The binder covers a largely helical surface on a zinc-ribbon domain-containing protein from Bacillota. One target helix presents lysines, a flat stretch of glycines flanked by hydrophobic side chains, and then tyrosines. A loop and a second helix complete the site.

Target sequence: MGSFFKKLQETAKSTADTLGAKSAELVSAGKLKVEKMQLESKVKEKKTDLGGLVYLAYLSGQEPDTDKVTALCEEIKELEAQISSLDKKMNEETAEGKDTVQEAVAACKQCGQALTSGAKFCPGCGTQV

The starting design is a 63-residue minibinder that lays two helices across this surface: ADDDDDDEEEELLERVKRLADEAIDEYIDKIDDDGGISEDEIEKIKEYFQNILLRAYKEIISS

Here is the predicted structure of the unmutated complex.
């Protein structure tokens, strides 16, 4: 009973230390994802407003206000550009964090050197992992 | 070259068409019109909107 509980505590502590490092990377990526979702929500709202403007004008047999149409189109284009920029940033941060996290995620049991997650051999000692 | 300008204009036309389609679809989804408007009529509205967007875009360029 005591040995099992102690092993469980040690496993939870080791997992928490690993999750601590990954959580820092996940929080950064999560922040960008939340920002993207907020922009996407704004785009959806602007598209809905634009669609309603045109739809009601069509039913009335009138043309919509060109100034309002233009303003909504420009806002949508700007928001979509910001979303595309966030997607590129998220991909770049994942790649950089992947490199850094890969080197920090695993350590060689023989020499303790950080390993990339894709490595078959330790670059420090040549031990197969 | 001269063909690059034509290609960029065609990309713009497709982006405008996609915007028109998505805007109309989003509005119809919001109002949840259960068969109050046919797909045929929706397509006509989308084409109407594409022409409005292209005209509005050309006015911005010329000003």
């Amino acid at each position: 009973m005591g040995s099992f509980f102690k092993k469980l505590q040690e496993t939870a502590k080791s997992t928490a230390d690993t999750l601590g490092a990954k959580s820092a990377e996940l929080v950064s990526a999560g922040k960008l994802k939340v920002e993207k979702m907020q922009l996407e929500s704004k785009v959806k709202e602007k598209k809905t407003d634009l669609g309603g403007l045109v739809y009601l004008a069509y039913l009335s047999g009138q043309e919509p206000d060109t100034d309002k149409v233009t303003a909504l189109c420009e806002e949508i284009k700007e928001l979509e550009a910001q979303i595309s920029s966030l997607d590129k940033k998220m991909n770049e941060e994942t790649a950089e964090g992947k490199d850094t996290v890969q080197e920090a995620v695993a350590a060689c049991k023989q020499c303790g050197q950080a390993l990339t997650s894709g490595a078959k051999f330790c670059p420090g000692c040549g031990t197969q992992v | 070259a001269d063909d690059d300008d034509d290609d960029e204009e065609e990309e713009l036309l497709e982006r405008v068409k996609r915007l028109a389609d998505e805007a109309i679809d989003e509005y119809i989804d919001k109002i949840d019109d259960d068969g109050g408007i046919s797909e045929d009529e929706i397509e006509k509205i989308k084409e109407y909107f594409q022409n409005i967007l292209l005209r509005a875009y050309k006015e911005i360029i010329s000003s």

All structures and outcomes here are a model's predictions, and none is a laboratory measurement. Each mutant is made from, and compared with, the best design so far, called the incumbent.

## Mutant 1

Binder Lys44 changes to Leu and Ile52 to Met. Lys44 grazes target Tyr58, while Ile52 rests on target Pro64 and Val69. The predicted consequence is greatly weakened binding, with no reliable placement of the binder. Flexible methionine may fit less well than branched isoleucine, but the two mutations cannot be separated.

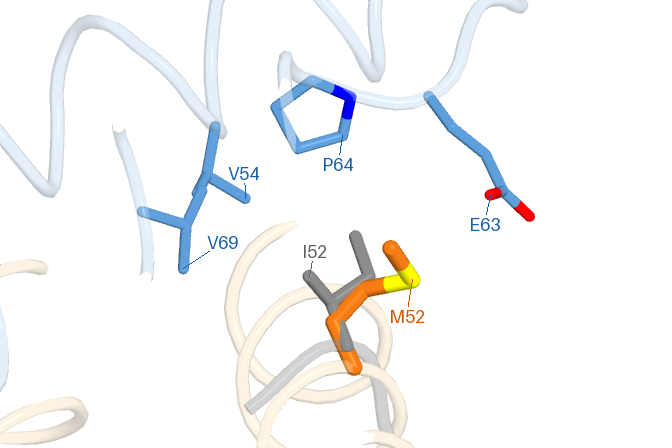
Ile52 to Met, overlaid on the incumbent's pose, with the old side chain gray, the new one orange, and target Val54, Glu63, Pro64 and Val69 blue. Throughout, dashed lines are the polar contacts of just the one model drawn; the discussion ignores those that don't recur across predictions.

## Mutant 2

Binder Ala23, against target Lys47 and Leu50, changes to Tyr. Binder Tyr27, lying over target Gly51, Gly52 and Tyr55, changes to Leu. With these in place, the target is predicted to be engaged far worse, and no dependable pose emerges. Glycines leave a flat surface that plausibly suits a ring, while tyrosine may not fit where alanine sits.

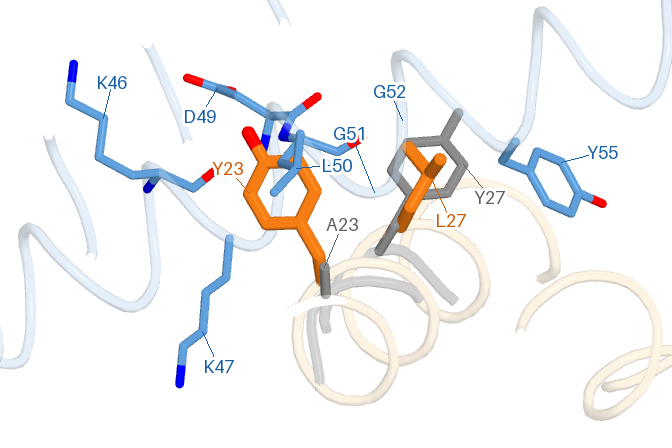
Tyr27 to Leu and Ala23 to Tyr, overlaid on the incumbent's pose near target Lys47, Leu50, Gly51 and Tyr55.

## Mutant 3

The binder mutations are Glu41 to Trp, Tyr48 to Arg, Ile52 to Leu and Ala56 to Glu. Glu41 hydrogen-bonds to target Tyr58. Tyr48 contacts target Val54, Tyr58 and Pro64 and hydrogen-bonds to the Gln62 backbone. Ile52 meets target Pro64 and Val69, and Ala56 skims target Thr66 and Thr70.

The computed expectation is much weaker binding. The binder's position becomes uncertain, perhaps because so much of its second helix's contact surface changes at once.

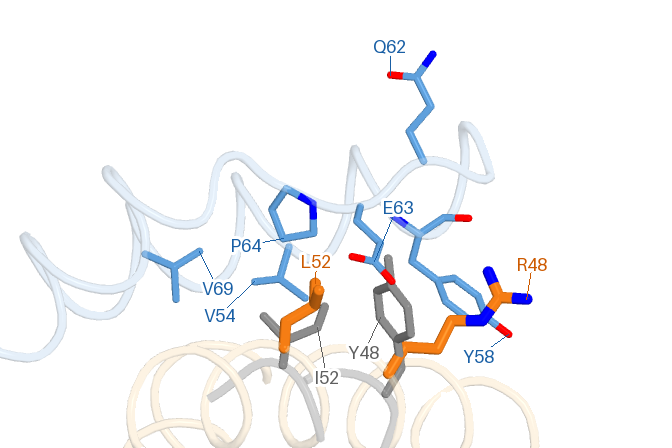
Tyr48 to Arg and Ile52 to Leu, overlaid on the incumbent's pose near target Val54, Tyr58, Pro64 and Val69.

## Mutant 4

The binder's first helix takes Glu22 to Met, Ala23 to Lys, Glu26 to Ile and Tyr27 to Phe. The first three original residues all touch target Lys47, Glu22 through a salt bridge, and Tyr27 covers the target glycines. In this mutant, predicted recognition is far poorer, without a trustworthy pose. Removing acids and adding a lysine beside target Lys47 could turn attraction into repulsion.

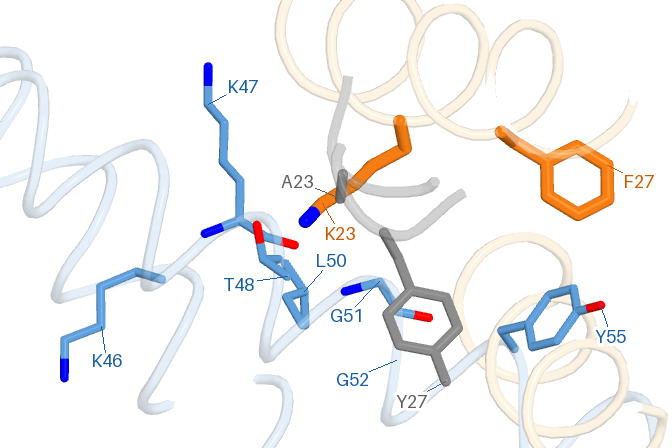
Tyr27 to Phe and Ala23 to Lys, overlaid on the incumbent's pose near target Lys47, Gly51 and Tyr55.

## Mutant 5

Binder Glu26 changes to Trp, Tyr27 to Thr, Ala56 to Ser and Ile60 to Asn. Glu26 lies against target Lys44 and Lys47, Tyr27 against the glycines, and Ile60 against target Thr70, which Ala56 brushes. The modelled effect on binding is strongly negative, and the pose is unresolved. Threonine probably cannot cover the area a ring does, though any of the mutations may contribute.

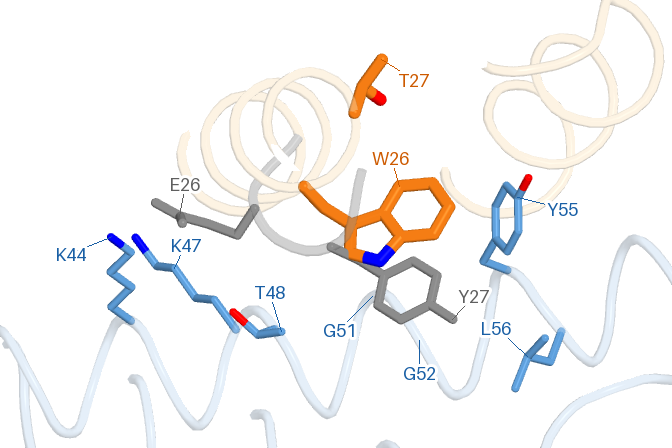
Tyr27 to Thr and Glu26 to Trp, overlaid on the incumbent's pose near target Lys44, Lys47, Gly51 and Tyr55.

## Mutant 6

Binder Phe49, pressed against target Leu50 and Val54, changes to Ala. Binder Glu59, just reaching target Thr66, changes to Arg. Due to this pair, the predicted interaction is reinforced, and both mutations carry forward.

Ala49 only grazes target Val54, while Arg59 settles on target Thr66. Elsewhere, binder Glu26, Leu53 and Tyr57 gain contacts with target Thr48, Leu50 and Cys73, respectively. The bulky phenylalanine may have been holding its neighbours off the target, although the charge reversal could also matter. A side chain that makes contacts is not necessarily helping.

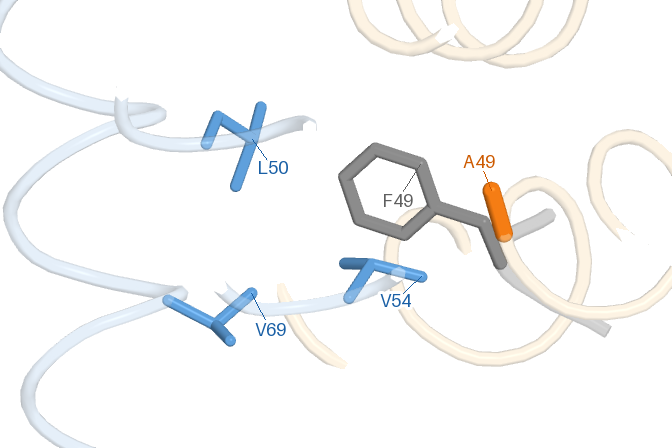
Phe49 to Ala, with target Leu50, Val54 and Val69.

## Mutant 7

Binder Asp7, which has no stable target contact, changes to Glu. Binder Tyr48, touching target Val54 and Tyr58 and hydrogen-bonded to the Gln62 backbone, changes to Phe. The predicted consequence is roughly preserved binding, so the incumbent stays.

Phe48 loses the hydrogen bond but keeps the packing and adds target Ala57, while binder Ile24 reaches target Val54. The ring appears to matter more than its hydroxyl.

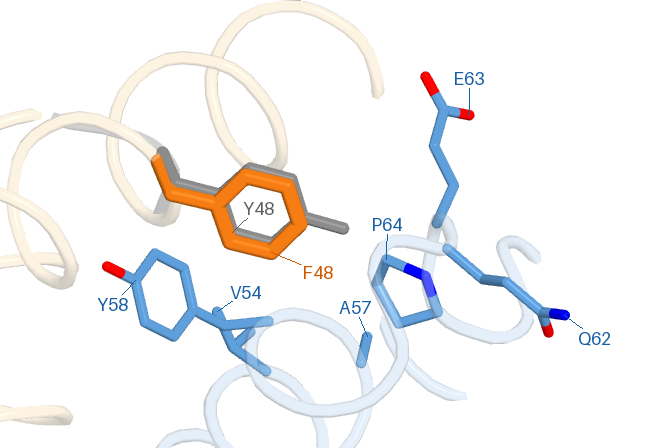
Tyr48 to Phe, with target Val54, Ala57, Tyr58 and Gln62.

## Mutant 8

The binder takes Arg15 to Ile, Leu19 to Arg, Glu22 to Asp and Ile24 to Val. On the target, these originally graze Lys77, pack against Lys47, Leu50 and Ile76, pair with Lys47, and touch Gly51, respectively. With these in place, the target is predicted to be engaged about as well as by the incumbent, which stays.

Arg19 now touches target Lys77 and forms a salt bridge with target Glu80, possibly offsetting lost hydrophobic packing. Asp22 keeps its bridge, Ile15 and Val24 make little or no contact, and binder Leu53 gains target Cys73.

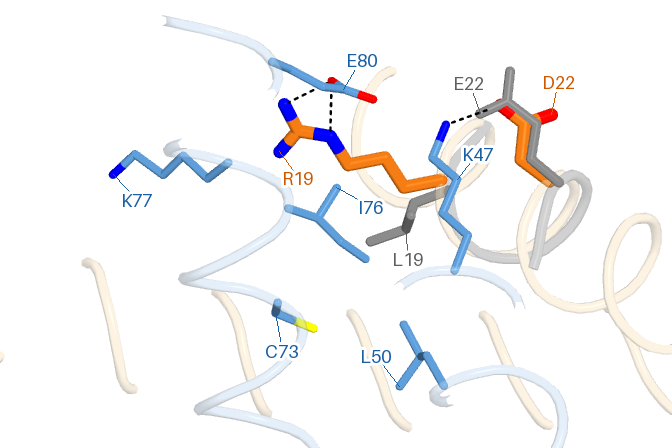
Leu19 to Arg and Glu22 to Asp, with target Lys47, Leu50, Lys77 and Glu80.

## Mutant 9

Binder Glu22 changes to Gln, and Glu26, Tyr27 and Ala49 each to Arg. Glu22 pairs with target Lys47, Glu26 touches target Lys44 and Thr48, Tyr27 covers the glycines, and Ala49 skims target Val54. The model's guess is that binding weakens sharply, and it finds no convincing pose. Added positive charge near the target's lysines is a likely cause, as is the missing ring.

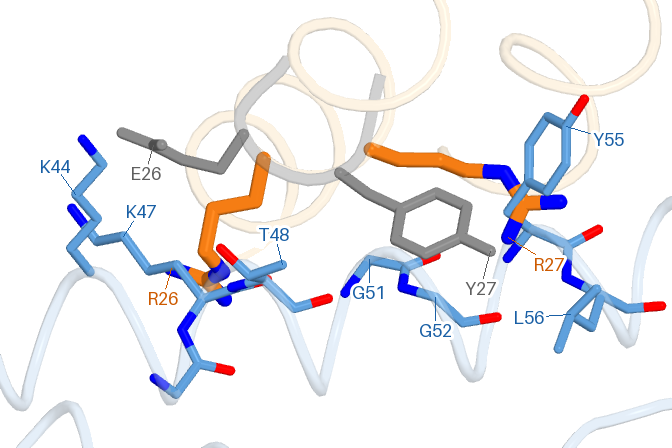
Tyr27 to Arg and Glu26 to Arg, overlaid on the incumbent's pose near target Lys44, Lys47, Gly51 and Tyr55.

## Mutant 10

The binder mutations are Leu19 to Phe, Glu22 to Lys, Tyr57 to Trp and Ile60 to Val. Leu19 contacts target Lys47, Leu50 and Ile76, and Glu22 pairs with that lysine. Tyr57 meets target Cys73, and Ile60 target Thr70 and Glu74. In this mutant, predicted recognition is poorer.

Phe19 and Trp57 extend their contacts, but Val60 loses target Thr70, and Lys22 puts a positive charge beside target Lys47. Trading a salt bridge for repulsion plausibly outweighs the extra packing.

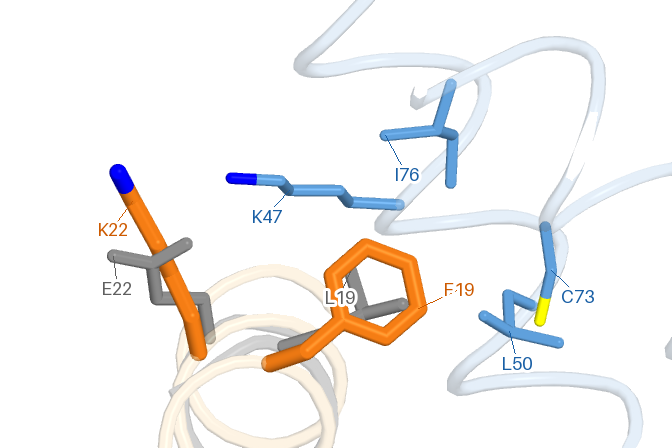
Leu19 to Phe and Glu22 to Lys, with target Lys47, Leu50, Cys73 and Ile76.

## Mutant 11

Binder Glu26 changes to Met, Asn51 to Arg, Arg59 to Tyr and Ser63 to Gln. Glu26 touches target Lys44 and Thr48, Arg59 touches target Thr66, and the others have no lasting contact. The computed effect on binding is positive, and this mutant becomes the incumbent.

Met26 lies along target Lys44 and Lys47, Tyr59 meets target Thr70, and Arg51 and Gln63 remain unengaged. Binder Glu22 and Ala23 stop packing against target Lys47, though the salt bridge survives. Methionine may suit the lysines' hydrocarbon stems, but Tyr59 could equally explain the gain.

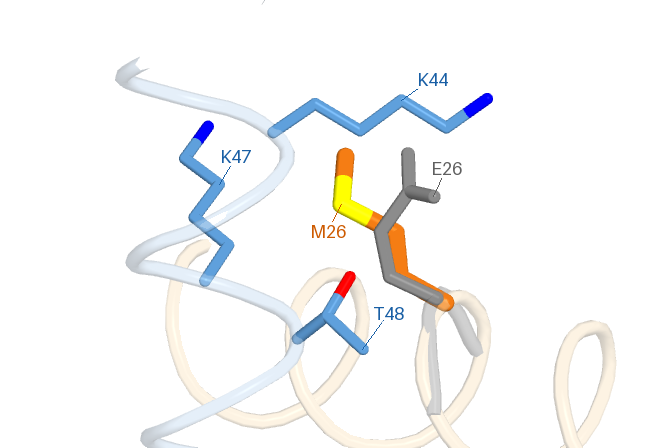
Glu26 to Met, with target Lys44, Lys47 and Thr48.

## Mutant 12

The binder takes Glu22 to Asp, Asp33 to Leu, Lys44 to Arg and Tyr48 to Phe. Glu22 pairs with target Lys47 but lies near target Glu80, and Asp33 has no stable partner. Binder Lys44 brushes target Tyr58, while Tyr48 contacts target Val54, Tyr58 and Gln62. Due to these mutations, the modelled interaction is reinforced, and all carry forward.

Asp22 keeps the bridge, packs against the lysine and no longer sits close to target Glu80. Phe48 adds target Ala57, Leu33 and Arg44 graze target Tyr55 and Tyr58 respectively, and binder Ile24 leaves target Gly51. Reduced repulsion may help, but Asp22 and Phe48 each appear earlier in neutral mutants, so neither can claim the gain alone.

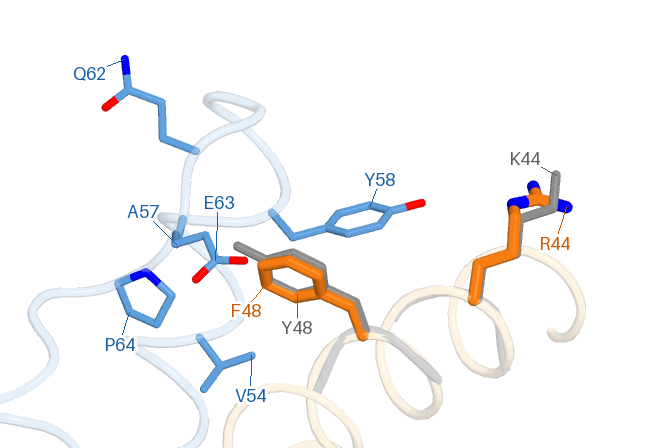
Tyr48 to Phe and Lys44 to Arg, with target Val54, Ala57, Tyr58 and Gln62.

## Mutant 13

Binder Asp22 changes to Glu, Ile24 to Asn, Ile52 to Arg and Ala56 to Leu. Asp22 pairs with target Lys47, and Ile24 touches target Val54. Ile52 rests on target Glu63, Pro64 and Val69, and Ala56 skims target Val69, Thr70 and Cys73. The predicted consequence is much weaker binding.

Arg52 gains a salt bridge to target Glu63 but loses Val69, which Leu56 now contacts, and binder Tyr59 leaves target Thr70. The new charge pair apparently cannot compensate for disturbed hydrophobic packing.

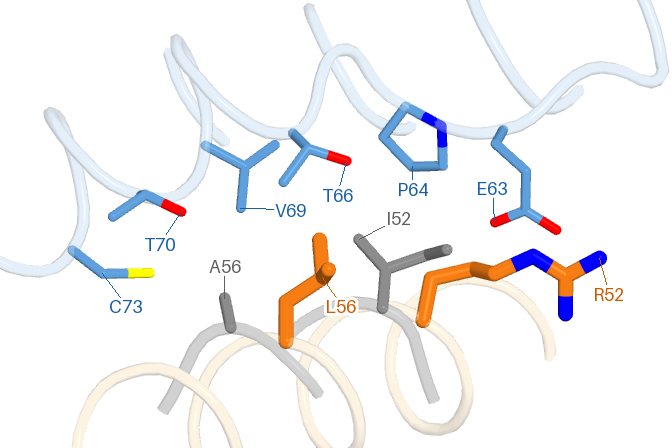
Ile52 to Arg and Ala56 to Leu, with target Glu63, Pro64, Thr66 and Val69.

## Mutant 14

The binder mutations are Met26 to Glu, Arg44 to Leu, Ile45 to Gly and Phe48 to Trp. Met26 lies on the target lysines. The others surround target Tyr58, with Ile45 also reaching target Tyr55, and Phe48 target Val54 and Ala57. With these in place, predicted engagement is far worse, with no secure pose. Glycine removes packing and tends to destabilize helices, and tryptophan may be too large here.

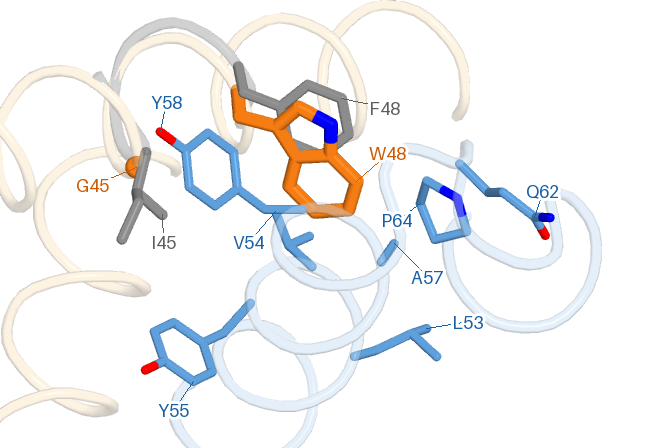
Phe48 to Trp and Ile45 to Gly, overlaid on the incumbent's pose near target Val54, Tyr55 and Tyr58.

## Mutant 15

Binder Ala23, against target Leu50, changes to Pro. Binder Glu41, hydrogen-bonded to target Tyr58, changes to Asp. The computed expectation is that binding weakens greatly.

Pro23 touches target Lys47 and Leu50, but binder Leu19 loses its packing and Asp41 makes no stable contact. Proline probably distorts the first helix, and aspartate may be too short for the hydrogen bond.

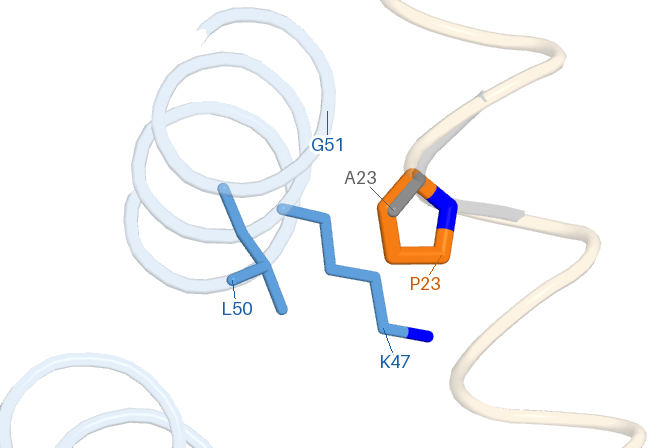
Ala23 to Pro, with target Lys47, Leu50 and Gly51.

## Mutant 16

Binder Arg15 changes to Leu and Glu39 to Asp. Neither original residue consistently touches the target. In this mutant, predicted recognition is essentially intact, and the incumbent stays. The replacements also lack stable contacts, which likely explains the indifference.

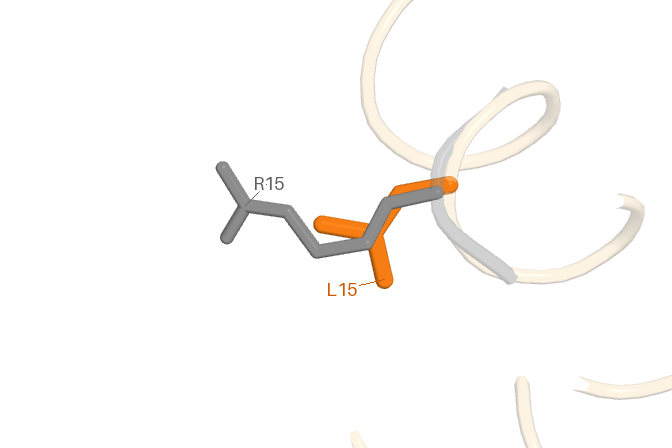
Arg15 to Leu, with no target residue near enough to draw.

## Mutant 17

The binder takes Tyr27 to His, Arg44 to Tyr, Leu53 to Ala and Tyr59 to Asn. On the target, these originally cover the glycines and Tyr55, graze Tyr58, touch Leu50 and touch Thr70, respectively. The predicted effect is strongly negative, leaving no pose to interpret. Shrinking several contacting side chains at once probably removes too much packing.

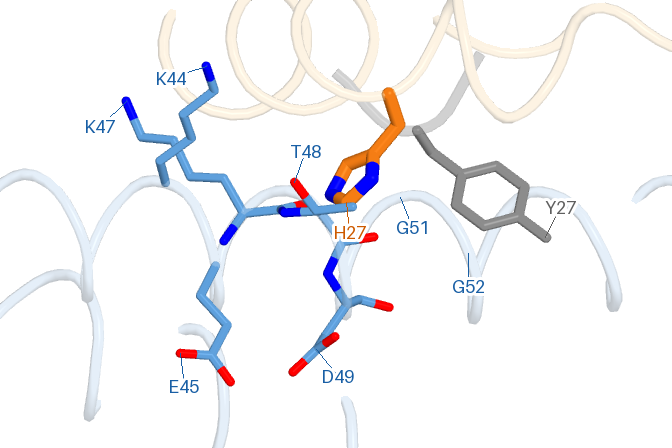
Tyr27 to His, overlaid on the incumbent's pose near target Thr48, Gly51 and Gly52.

## Mutant 18

Binder Ala23 changes to Tyr, Lys30 to Asn, Ile45 to Met and Tyr57 to Arg. Their original target partners are, in order, Leu50, Thr48, the Tyr55 and Tyr58 pair, and Cys73. Due to these mutations, the modelled interaction is severely undermined, and the binder cannot be placed reliably. Tyr23 is shared with mutant 2, suggesting crowding without isolating it.

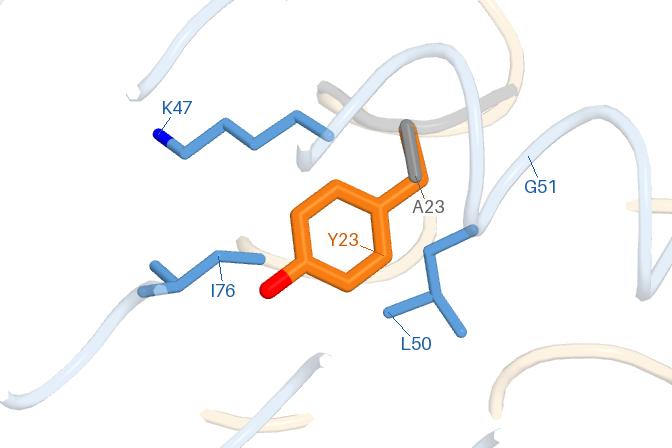
Ala23 to Tyr, with target Lys47, Leu50, Gly51 and Ile76.

## Mutant 19

The binder mutations are Asp22 to His, Ala23 to Thr, Leu53 to Pro and Arg55 to His. Asp22 and Arg55 form salt bridges with target Lys47 and Glu63, respectively, while Ala23 and Leu53 meet target Leu50. The predicted consequence is greatly weakened binding.

Both bridges disappear, Thr23 touches target Lys47, and Pro53 only brushes target Pro64. Binder Leu19 and Ile37 lose packing, while binder Lys30 finds target Asp49. Such scattered changes suggest a shifted binder, perhaps because proline disrupts its second helix.

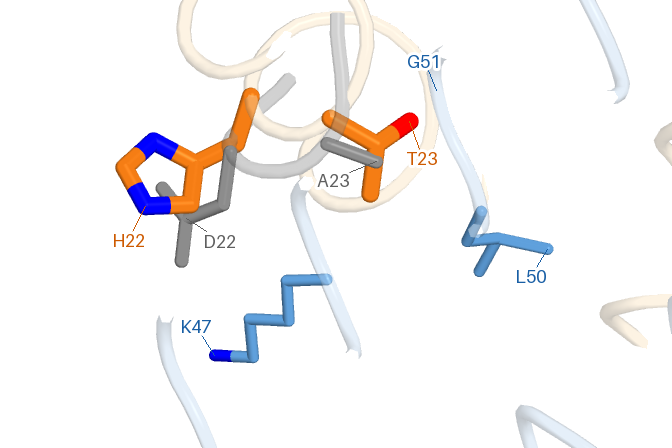
Ala23 to Thr and Asp22 to His, with target Lys47, Leu50 and Gly51.

## What the predictions favor

The best design is mutant 12, which has a confidently modelled interface and is predicted to bind far better than the start: ADDDDDDEEEELLERVKRLADDAIDMYIDKIDLDGGISEDEIERIKEFAQRILLRAYKYIISQ

It carries Glu22 to Asp, Glu26 to Met, Asp33 to Leu, Lys44 to Arg, Tyr48 to Phe, Phe49 to Ala, Asn51 to Arg, Glu59 to Tyr and Ser63 to Gln.

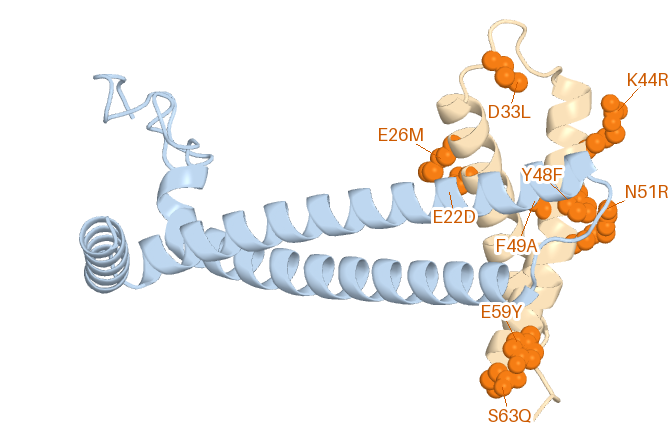
The final complex, with the target pale blue, the binder pale orange and side chains that differ from the start as orange spheres.

Because the mutations come in groups, preferences at single positions are inferences. On the binder's first helix, the predictions favor an acid at 22 facing target Lys47, a small alanine at 23 against target Leu50, and tyrosine at 27 across target Gly51, Gly52 and Tyr55. Every mutant replacing Ala23 or Tyr27 fares far worse. Binder Met26 fits along the target lysines, while position 19 can accommodate arginine as well as leucine.

On the second helix, they favor a hydrophobic core: Ile45 against target Tyr55 and Tyr58, Phe or Tyr at 48 against target Val54 and Tyr58, Ile52 on target Pro64 and Val69, and Leu53 on target Leu50, with a small residue at 49. Binder Glu41 and Arg55 supply polar links to target Tyr58 and Glu63, and binder Tyr57, Tyr59 and Ile60 cover the area around target Thr70 and Cys73.

The predictions disfavor positive charge beside target Lys47, bulk at binder positions 23 and 49, proline or glycine within the contacting helices, and giving up central hydrophobic packing for a salt bridge.